Student: The target is a DUF4362 domain-containing protein from Polyangium. Its sequence is: MPSEENGASSCGRETNVHGTGYDAAARACLWDAWLNGSTAGLMITMHTVEGDPISYMMRVRPGPIVDVTEDSRDRFGSPGVTRTTCKTLEKRAGSGDRFGFVLRGCDGRASEIVIP

The starting design is a 94-residue minibinder: NKKEERYRRKKEEFFREVRREGAKDSLSRRHQFELAYLISLFVKEGVSLEELKELIEEFFSLFDDKEKAKELEKAYKEFVEGLIKEGKPPFIFQ

Predicted complex (target, then binder):
Amino acid sequence: MPSEENGASSCGRETNVHGTGYDAAARACLWDAWLNGSTAGLMITMHTVEGDPISYMMRVRPGPIVDVTEDSRDRFGSPGVTRTTCKTLEKRAGSGDRFGFVLRGCDGRASEIVIP
Amino acid sequence: NKKEERYRRKKEEFFREVRREGAKDSLSRRHQFELAYLISLFVKEGVSLEELKELIEEFFSLFDDKEKAKELEKAYKEFVEGLIKEGKPPFIFQ
């Protein structure tokens, strides 16, 4: 099996329901691939307290480059699918030992994208 | 009181980060995800419903769209009530 053809979610899928389901190993997998200049993917689905999913499909690849596809069902935001390519991936410390991601140098509407 | 001090420190750190980024239109979702998680932790630590409702009110007072903020504030109050009363978030998926 060509592992990179299916690499869109090679680091797995995190379903995060208000903090429950945070997957440290999956997030570390994407971060390690970024550091190594490898290709890897991670899907993180966040849930609003209203119950709307917002999915972030992240893919790191040599360049280095990080792509993110946001598929939002957010009734209080702008529902839809947005695809963005960014130049850097950074870790952002959260509560305790948790971390989120900051994407910078993006080619979309915002200079940065934060995934908590 | 170590419990009360820890609550204050975590709350102050959260709002410091929110205010640092508060001029950005992105205040709504990334900090809301963090707020929901923080509330979940505070419930487990025994923070009162009254204190958590005040926290929610303070957060949404910063939101520019006041009509949307009112709806979200209501959703968050229902969320914390569900966590305390039932030990899990209420079903708000429709």

What site does it cover?

Tutor: A patch of strands and loops. Binder helix 2 lies across target Met46, His47, Val114 and Pro116, helix 4 meets the loops carrying target His18, Val49, Glu50 and Phe76, and helix 1 approaches target Arg92. All structures and binding effects here come from computational prediction, not laboratory measurement.

Student: Where does the binder variant Glu34Met + Phe79Asp land relative to the starting design?

Tutor: Far below it in the prediction, with no reliable placement on the target. Binder Glu34 has no stable contact at this stage, while Phe79 in helix 4 rests against target His18 and Val49. A small, charged aspartate probably suits that patch poorly, though either substitution could contribute.

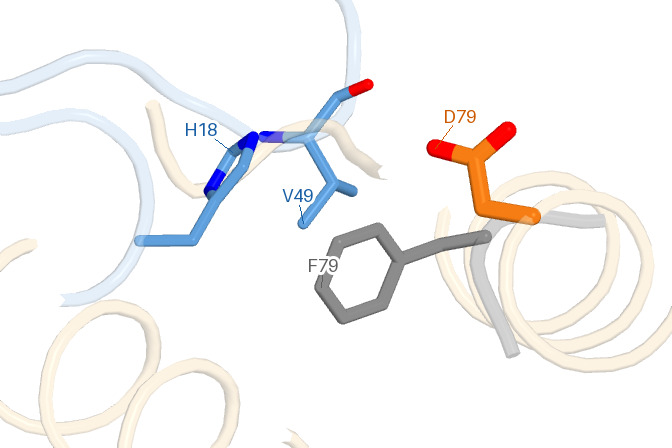
Phe79Asp laid onto the earlier pose by target His18 and Val49, with the old side chain gray, the new orange and the target's residues blue. Here and below, any dashes link polar atoms that lie close in one sampled model; the text follows the consensus of the predictions, so the two can differ.

Student: Does Arg30Ala bind more tightly or more loosely than the start?

Tutor: More tightly, as modelled. In helix 2, the arginine forms a salt bridge with target Glu112 but sits near the positive target Arg92. Alanine keeps the packing against target Val114 and Pro116, plausibly with less repulsion and crowding. Nearby, binder Leu27 reaches target Val114, and binder Arg29 trades target Thr48 and Glu50 for Tyr56 and Glu70. This becomes the best design so far.

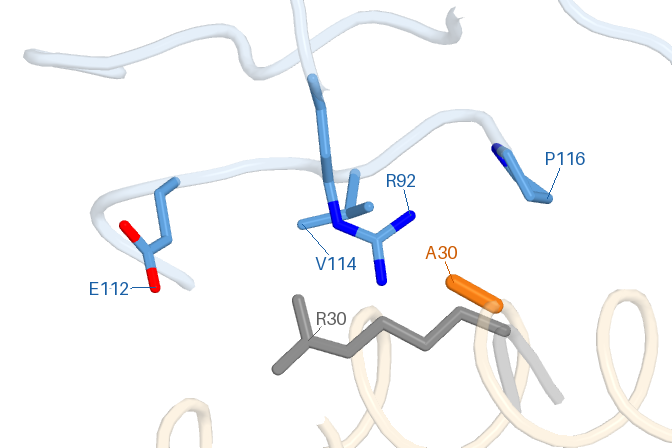
Arg30Ala among target Arg92, Glu112, Val114 and Pro116.

Student: Is binding increased, decreased or unchanged on adding Asp25Phe + Leu72Gln?

Tutor: About unchanged in the prediction, so neither is kept. Binder position 25 exchanges a salt bridge with target Arg109 for contact with target Val114. Binder Leu72 leans on target Phe76, which glutamine only grazes. The gains and losses may cancel.

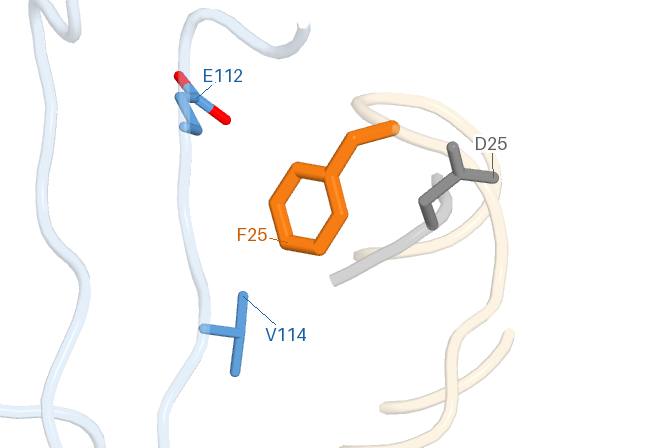
Asp25Phe near target Glu112 and Val114, with the old binder laid onto the new pose.

Student: Where does Phe33Trp + Tyr76Leu land against the best design so far?

Tutor: Far below it, with no dependable complex predicted. Binder Phe33 sits centrally, against target residues including Met46, His47 and Pro116, and binder Tyr76 touches target Val49. Tryptophan may be too bulky, or leucine too short; this variant cannot separate the two.

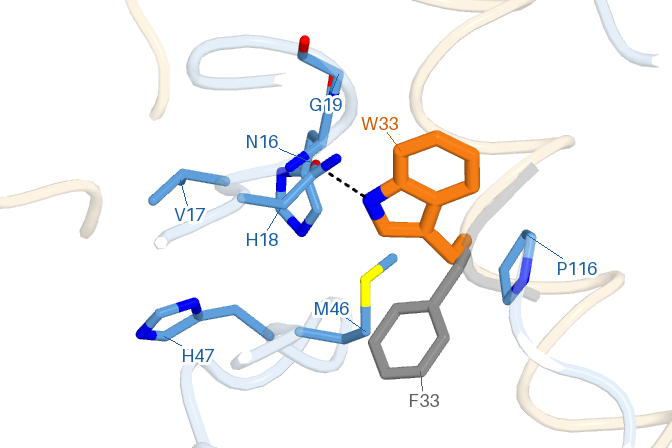
Phe33Trp beside target His18, Met46, His47 and Pro116.

Student: Does Glu17Lys + Pro90Val bind more tightly or more loosely?

Tutor: More tightly, by prediction, and both carry forward. Binder Glu17 in helix 1 has no lasting contact by now, whereas lysine donates a hydrogen bond to the backbone of target Ala93, despite target Arg92 nearby. Binder loop position 90 makes no stable contact either way. The new bond may help, but neither substitution can take sole credit.

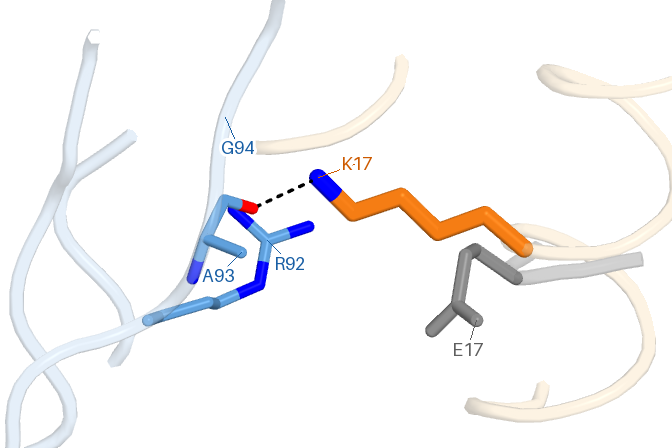
Glu17Lys beside target Arg92, Ala93 and Gly94.

Student: How would you classify the effect of Glu34Lys + Phe79His?

Tutor: Predicted binding is greatly decreased, and no convincing pose emerges. Binder Glu34 now pairs with target Arg92, so lysine would turn attraction into repulsion. Histidine also offers target His18 and Val49 a smaller, more polar ring. Both could hurt.

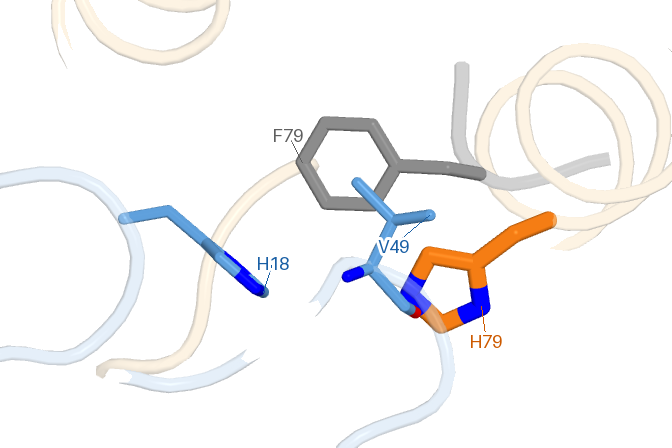
Phe79His laid onto the earlier pose, beside target His18 and Val49.

Student: Where does Lys17Tyr land?

Tutor: Below the best design so far, as computed. Tyrosine lies against target Arg92 and hydrogen-bonds to it, but the bond to target Ala93 disappears and the binder shifts. Binder Ser26 also loses its bond to the backbone of target Val114. Accommodating the ring may cost more than it returns.

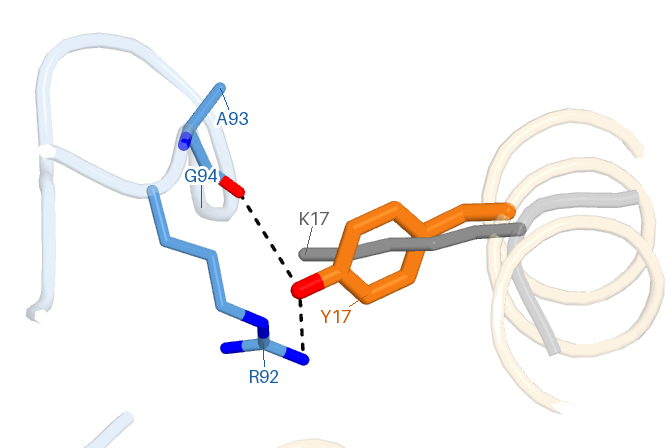
Lys17Tyr beside target Arg92, Ala93 and Gly94.

Student: Is binding tighter or looser with Phe79Gln?

Tutor: Much looser, in the prediction. Glutamine still touches target Val49 but no longer His18. This substitution stands alone, so it shows that the position matters, probably because a broad aromatic ring covers both target residues as a flexible amide cannot.

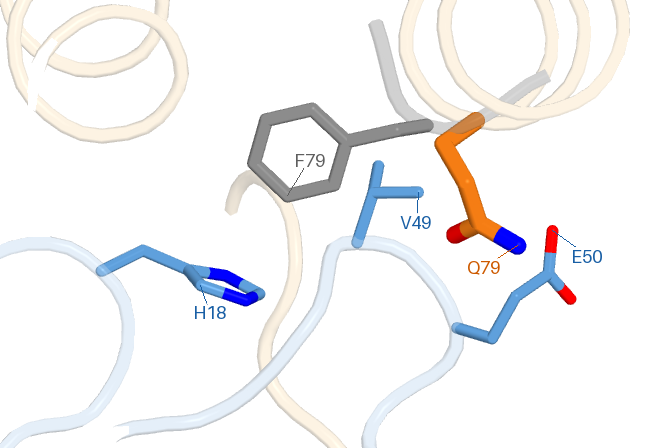
Phe79Gln near target His18, Val49 and Glu50.

Student: Does Glu21Thr + Leu27Phe increase binding, decrease it or leave it unchanged?

Tutor: It decreases modelled binding. Threonine gives up the salt bridge from binder Glu21 to target Arg92. Phenylalanine keeps leucine's contact with target Val114 and adds Glu112. The extra packing perhaps fails to repay the lost charge pair, although the larger ring could itself be a burden.

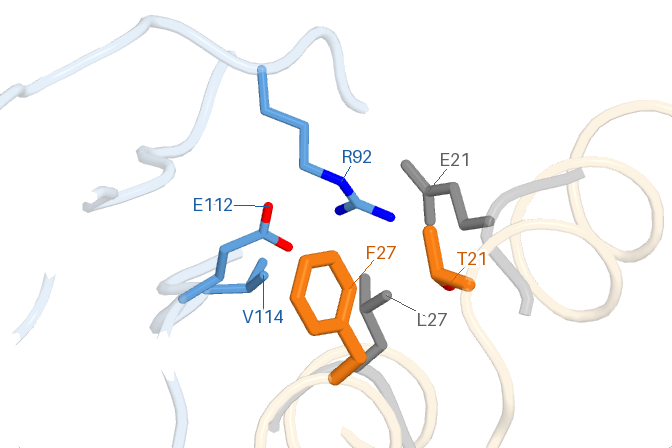
Glu21Thr + Leu27Phe with target Arg92, Glu112 and Val114.

Student: Where does Tyr37Leu stand against the best design so far?

Tutor: Far below it, with no trustworthy pose predicted. From helix 2, binder Tyr37 spans target His18, Gly19, Ser95 and Arg98, hydrogen-bonding to that arginine. Branched, nonpolar leucine seems a poor replacement for a flat ring on this fairly polar surface.

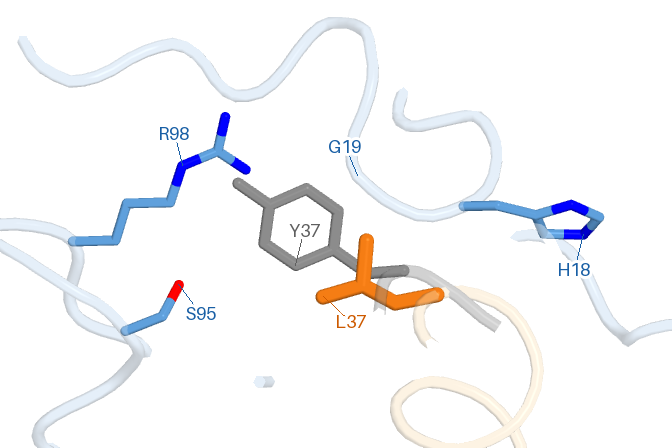
Tyr37Leu among target His18, Gly19, Ser95 and Arg98.

Student: Does Lys17Glu + Ala75Arg bind more tightly or more loosely?

Tutor: Neither; it is expected to bind about as well, and is not adopted. In helix 4, alanine simply touches target Glu50, while arginine forms a salt bridge with it and reaches target Phe76. Glutamate at binder position 17 loses the bond to target Ala93, so a gain may be offsetting a loss.

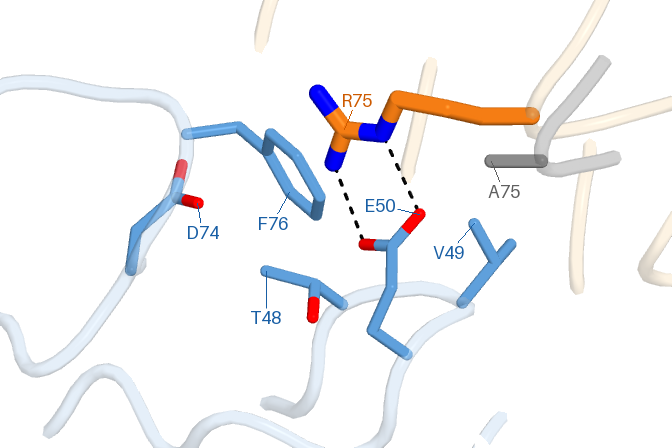
Ala75Arg near target Glu50, Asp74 and Phe76.

Student: How would you classify Tyr37His + Ala75Arg?

Tutor: Predicted binding is increased, and both substitutions join the best design so far. Arginine again engages target Glu50 and Phe76, this time with binder Lys17 in place. Histidine keeps a flat ring against target His18, Gly19 and Arg98, though tyrosine's hydrogen bond and its contact with target Ser95 go. How the benefit divides is uncertain.

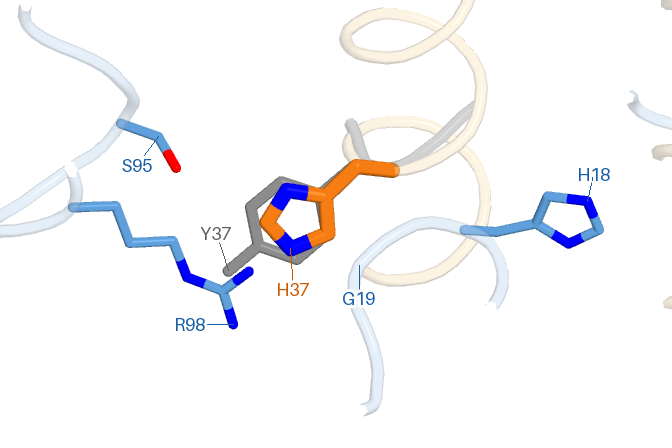
Tyr37His among target His18, Gly19, Ser95 and Arg98.

Student: Where does Ala30Lys land relative to that design?

Tutor: Far below it, by prediction. Lysine retains target Val114 but loses Pro116, the pose moves, and binder Leu27 leaves target Val114. Together with the earlier arginine, this suggests that long, positive side chains fit badly here, near target Arg92.

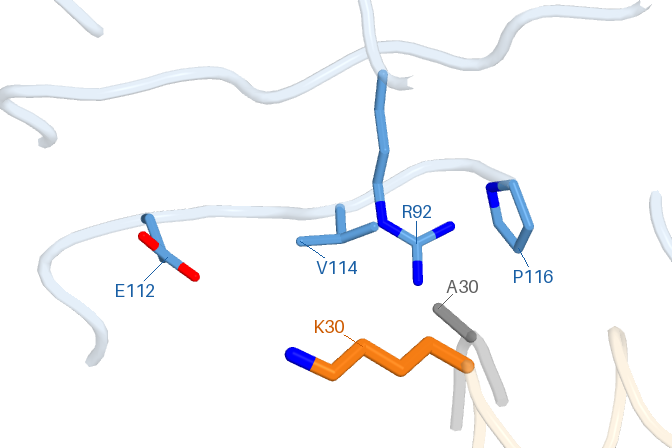
Ala30Lys among target Arg92, Glu112, Val114 and Pro116.

Student: Is Arg29Leu + Arg75Met a tighter or looser binder?

Tutor: Much looser, as modelled. Binder Arg29 lies against target Ile54 and bonds with Tyr56 and Glu70, while binder Arg75 pairs with target Glu50. Neither uncharged replacement holds a contact, and the binder shifts. The arginines probably help position helices 2 and 4, though their separate contributions are unresolved.

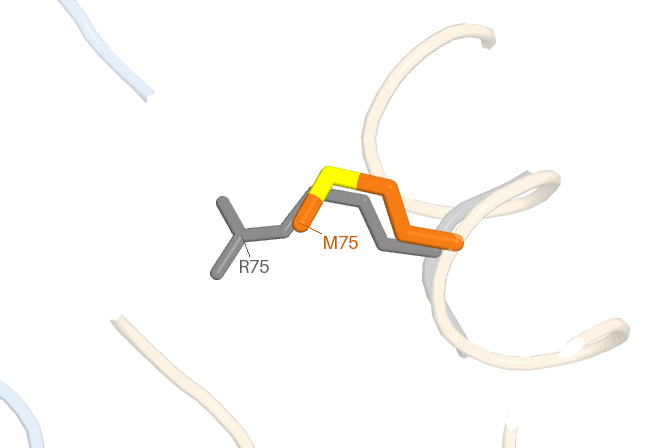
Arg75Met with the old binder laid onto the new pose and no target residue close enough to draw.

Student: Is binding increased, decreased or unchanged with Ala36Pro + Arg75Glu?

Tutor: Greatly decreased in the prediction, with a different pose. Binder Ala36 nestles against target His18, whereas proline only brushes target Val49. Lacking a backbone amide hydrogen, proline may distort helix 2. Meanwhile, glutamate keeps none of arginine's hold on target Glu50 and Phe76.

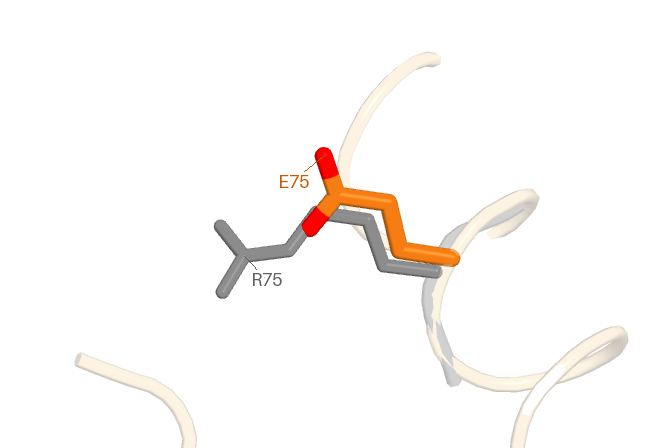
Arg75Glu with the old binder laid onto the new pose and no target residue within drawing range.

Student: Where does Phe79Tyr land?

Tutor: On par with the best design so far, as computed, so phenylalanine stays. Tyrosine preserves the packing against target His18 and Val49 and adds a hydrogen bond to that histidine. The ring appears to be what counts; the hydroxyl may merely exchange a bond to water for one to the target.

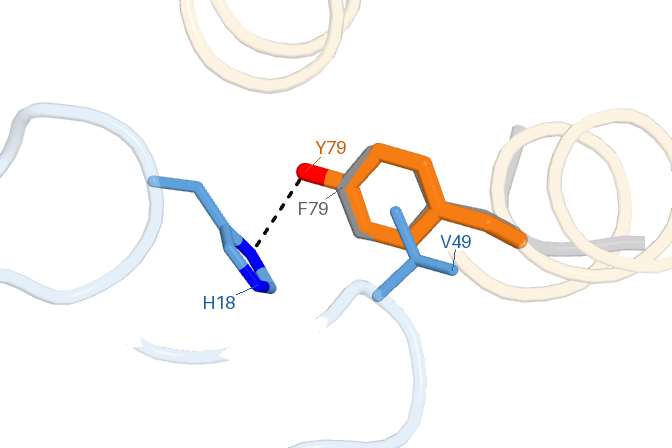
Phe79Tyr beside target His18 and Val49.

Student: Does Phe33Ile bind more tightly or more loosely?

Tutor: Far more loosely, by prediction. Isoleucine still meets target Met46 and Pro116 but misses His47, and binder His37 loses touch with target Arg98. Being hydrophobic is apparently not enough here: phenylalanine's reach and flat shape seem to matter.

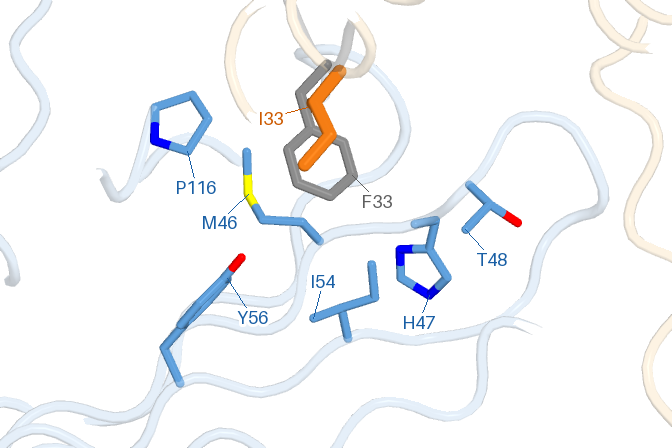
Phe33Ile near target Met46, His47, Ile54 and Pro116.

Student: How would you classify Arg75Glu alone?

Tutor: Computed binding is decreased. Glutamate still touches target Glu50 and Phe76, but the salt bridge becomes a meeting of negative charges, the likely cause. The drop is smaller than with Ala36Pro included, which suggests that proline does harm of its own.

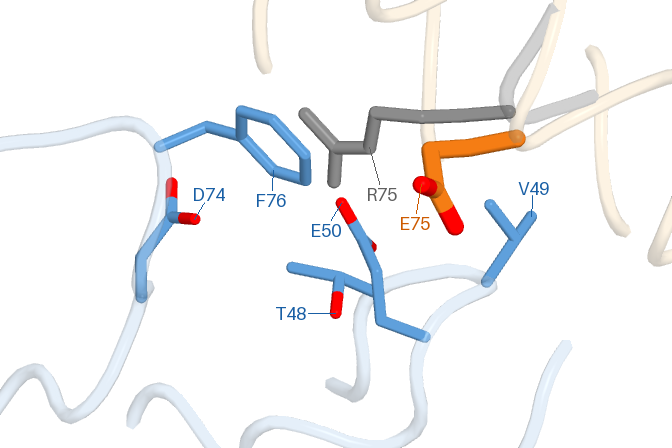
Arg75Glu near target Glu50, Asp74 and Phe76.

Student: Which design is best overall?

Tutor: The one carrying Glu17Lys + Arg30Ala + Tyr37His + Ala75Arg + Pro90Val. It is predicted to bind far better than the start, with a confidently modelled interface. Its sequence is: NKKEERYRRKKEEFFRKVRREGAKDSLSRAHQFELAHLISLFVKEGVSLEELKELIEEFFSLFDDKEKAKELEKRYKEFVEGLIKEGKPVFIFQ

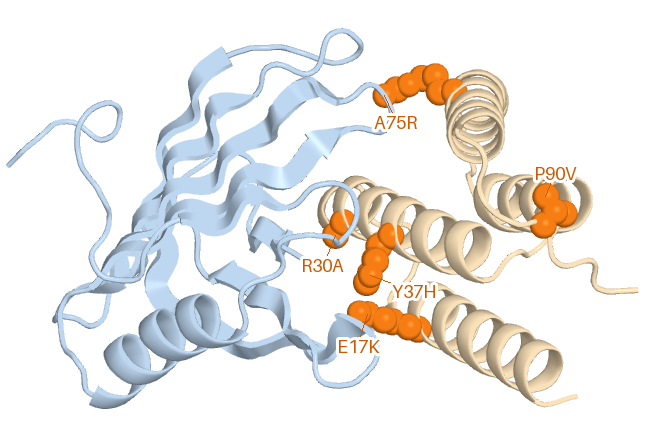
The final complex, with the target pale blue, the binder pale orange and side chains that differ from the start as orange spheres.

Student: What does this target want from a binder?

Tutor: The predictions favor well-fitted rings at the centre. That means phenylalanine at binder position 33 against target Met46, His47 and Pro116, phenylalanine or tyrosine at binder 79 over target His18 and Val49, and histidine or tyrosine at binder 37. Small alanines suit binder positions 30 and 36, where helix 2 lies close to the target.

Around that centre, they favor complementary charges: binder Arg75 with target Glu50 and, on evidence from paired substitutions only, binder Arg29 with target Glu70 and binder Glu21 and Glu34 with target Arg92. At binder 17, a lysine reaching the target backbone fares better than tyrosine.

On the binder, they argue against long positive side chains at 30, aliphatic replacements for the rings at 33 and 37, proline at 36, an acid at 75 and smaller polar residues at 79. An added contact does not reliably improve predicted binding, particularly when existing ones are lost along the way.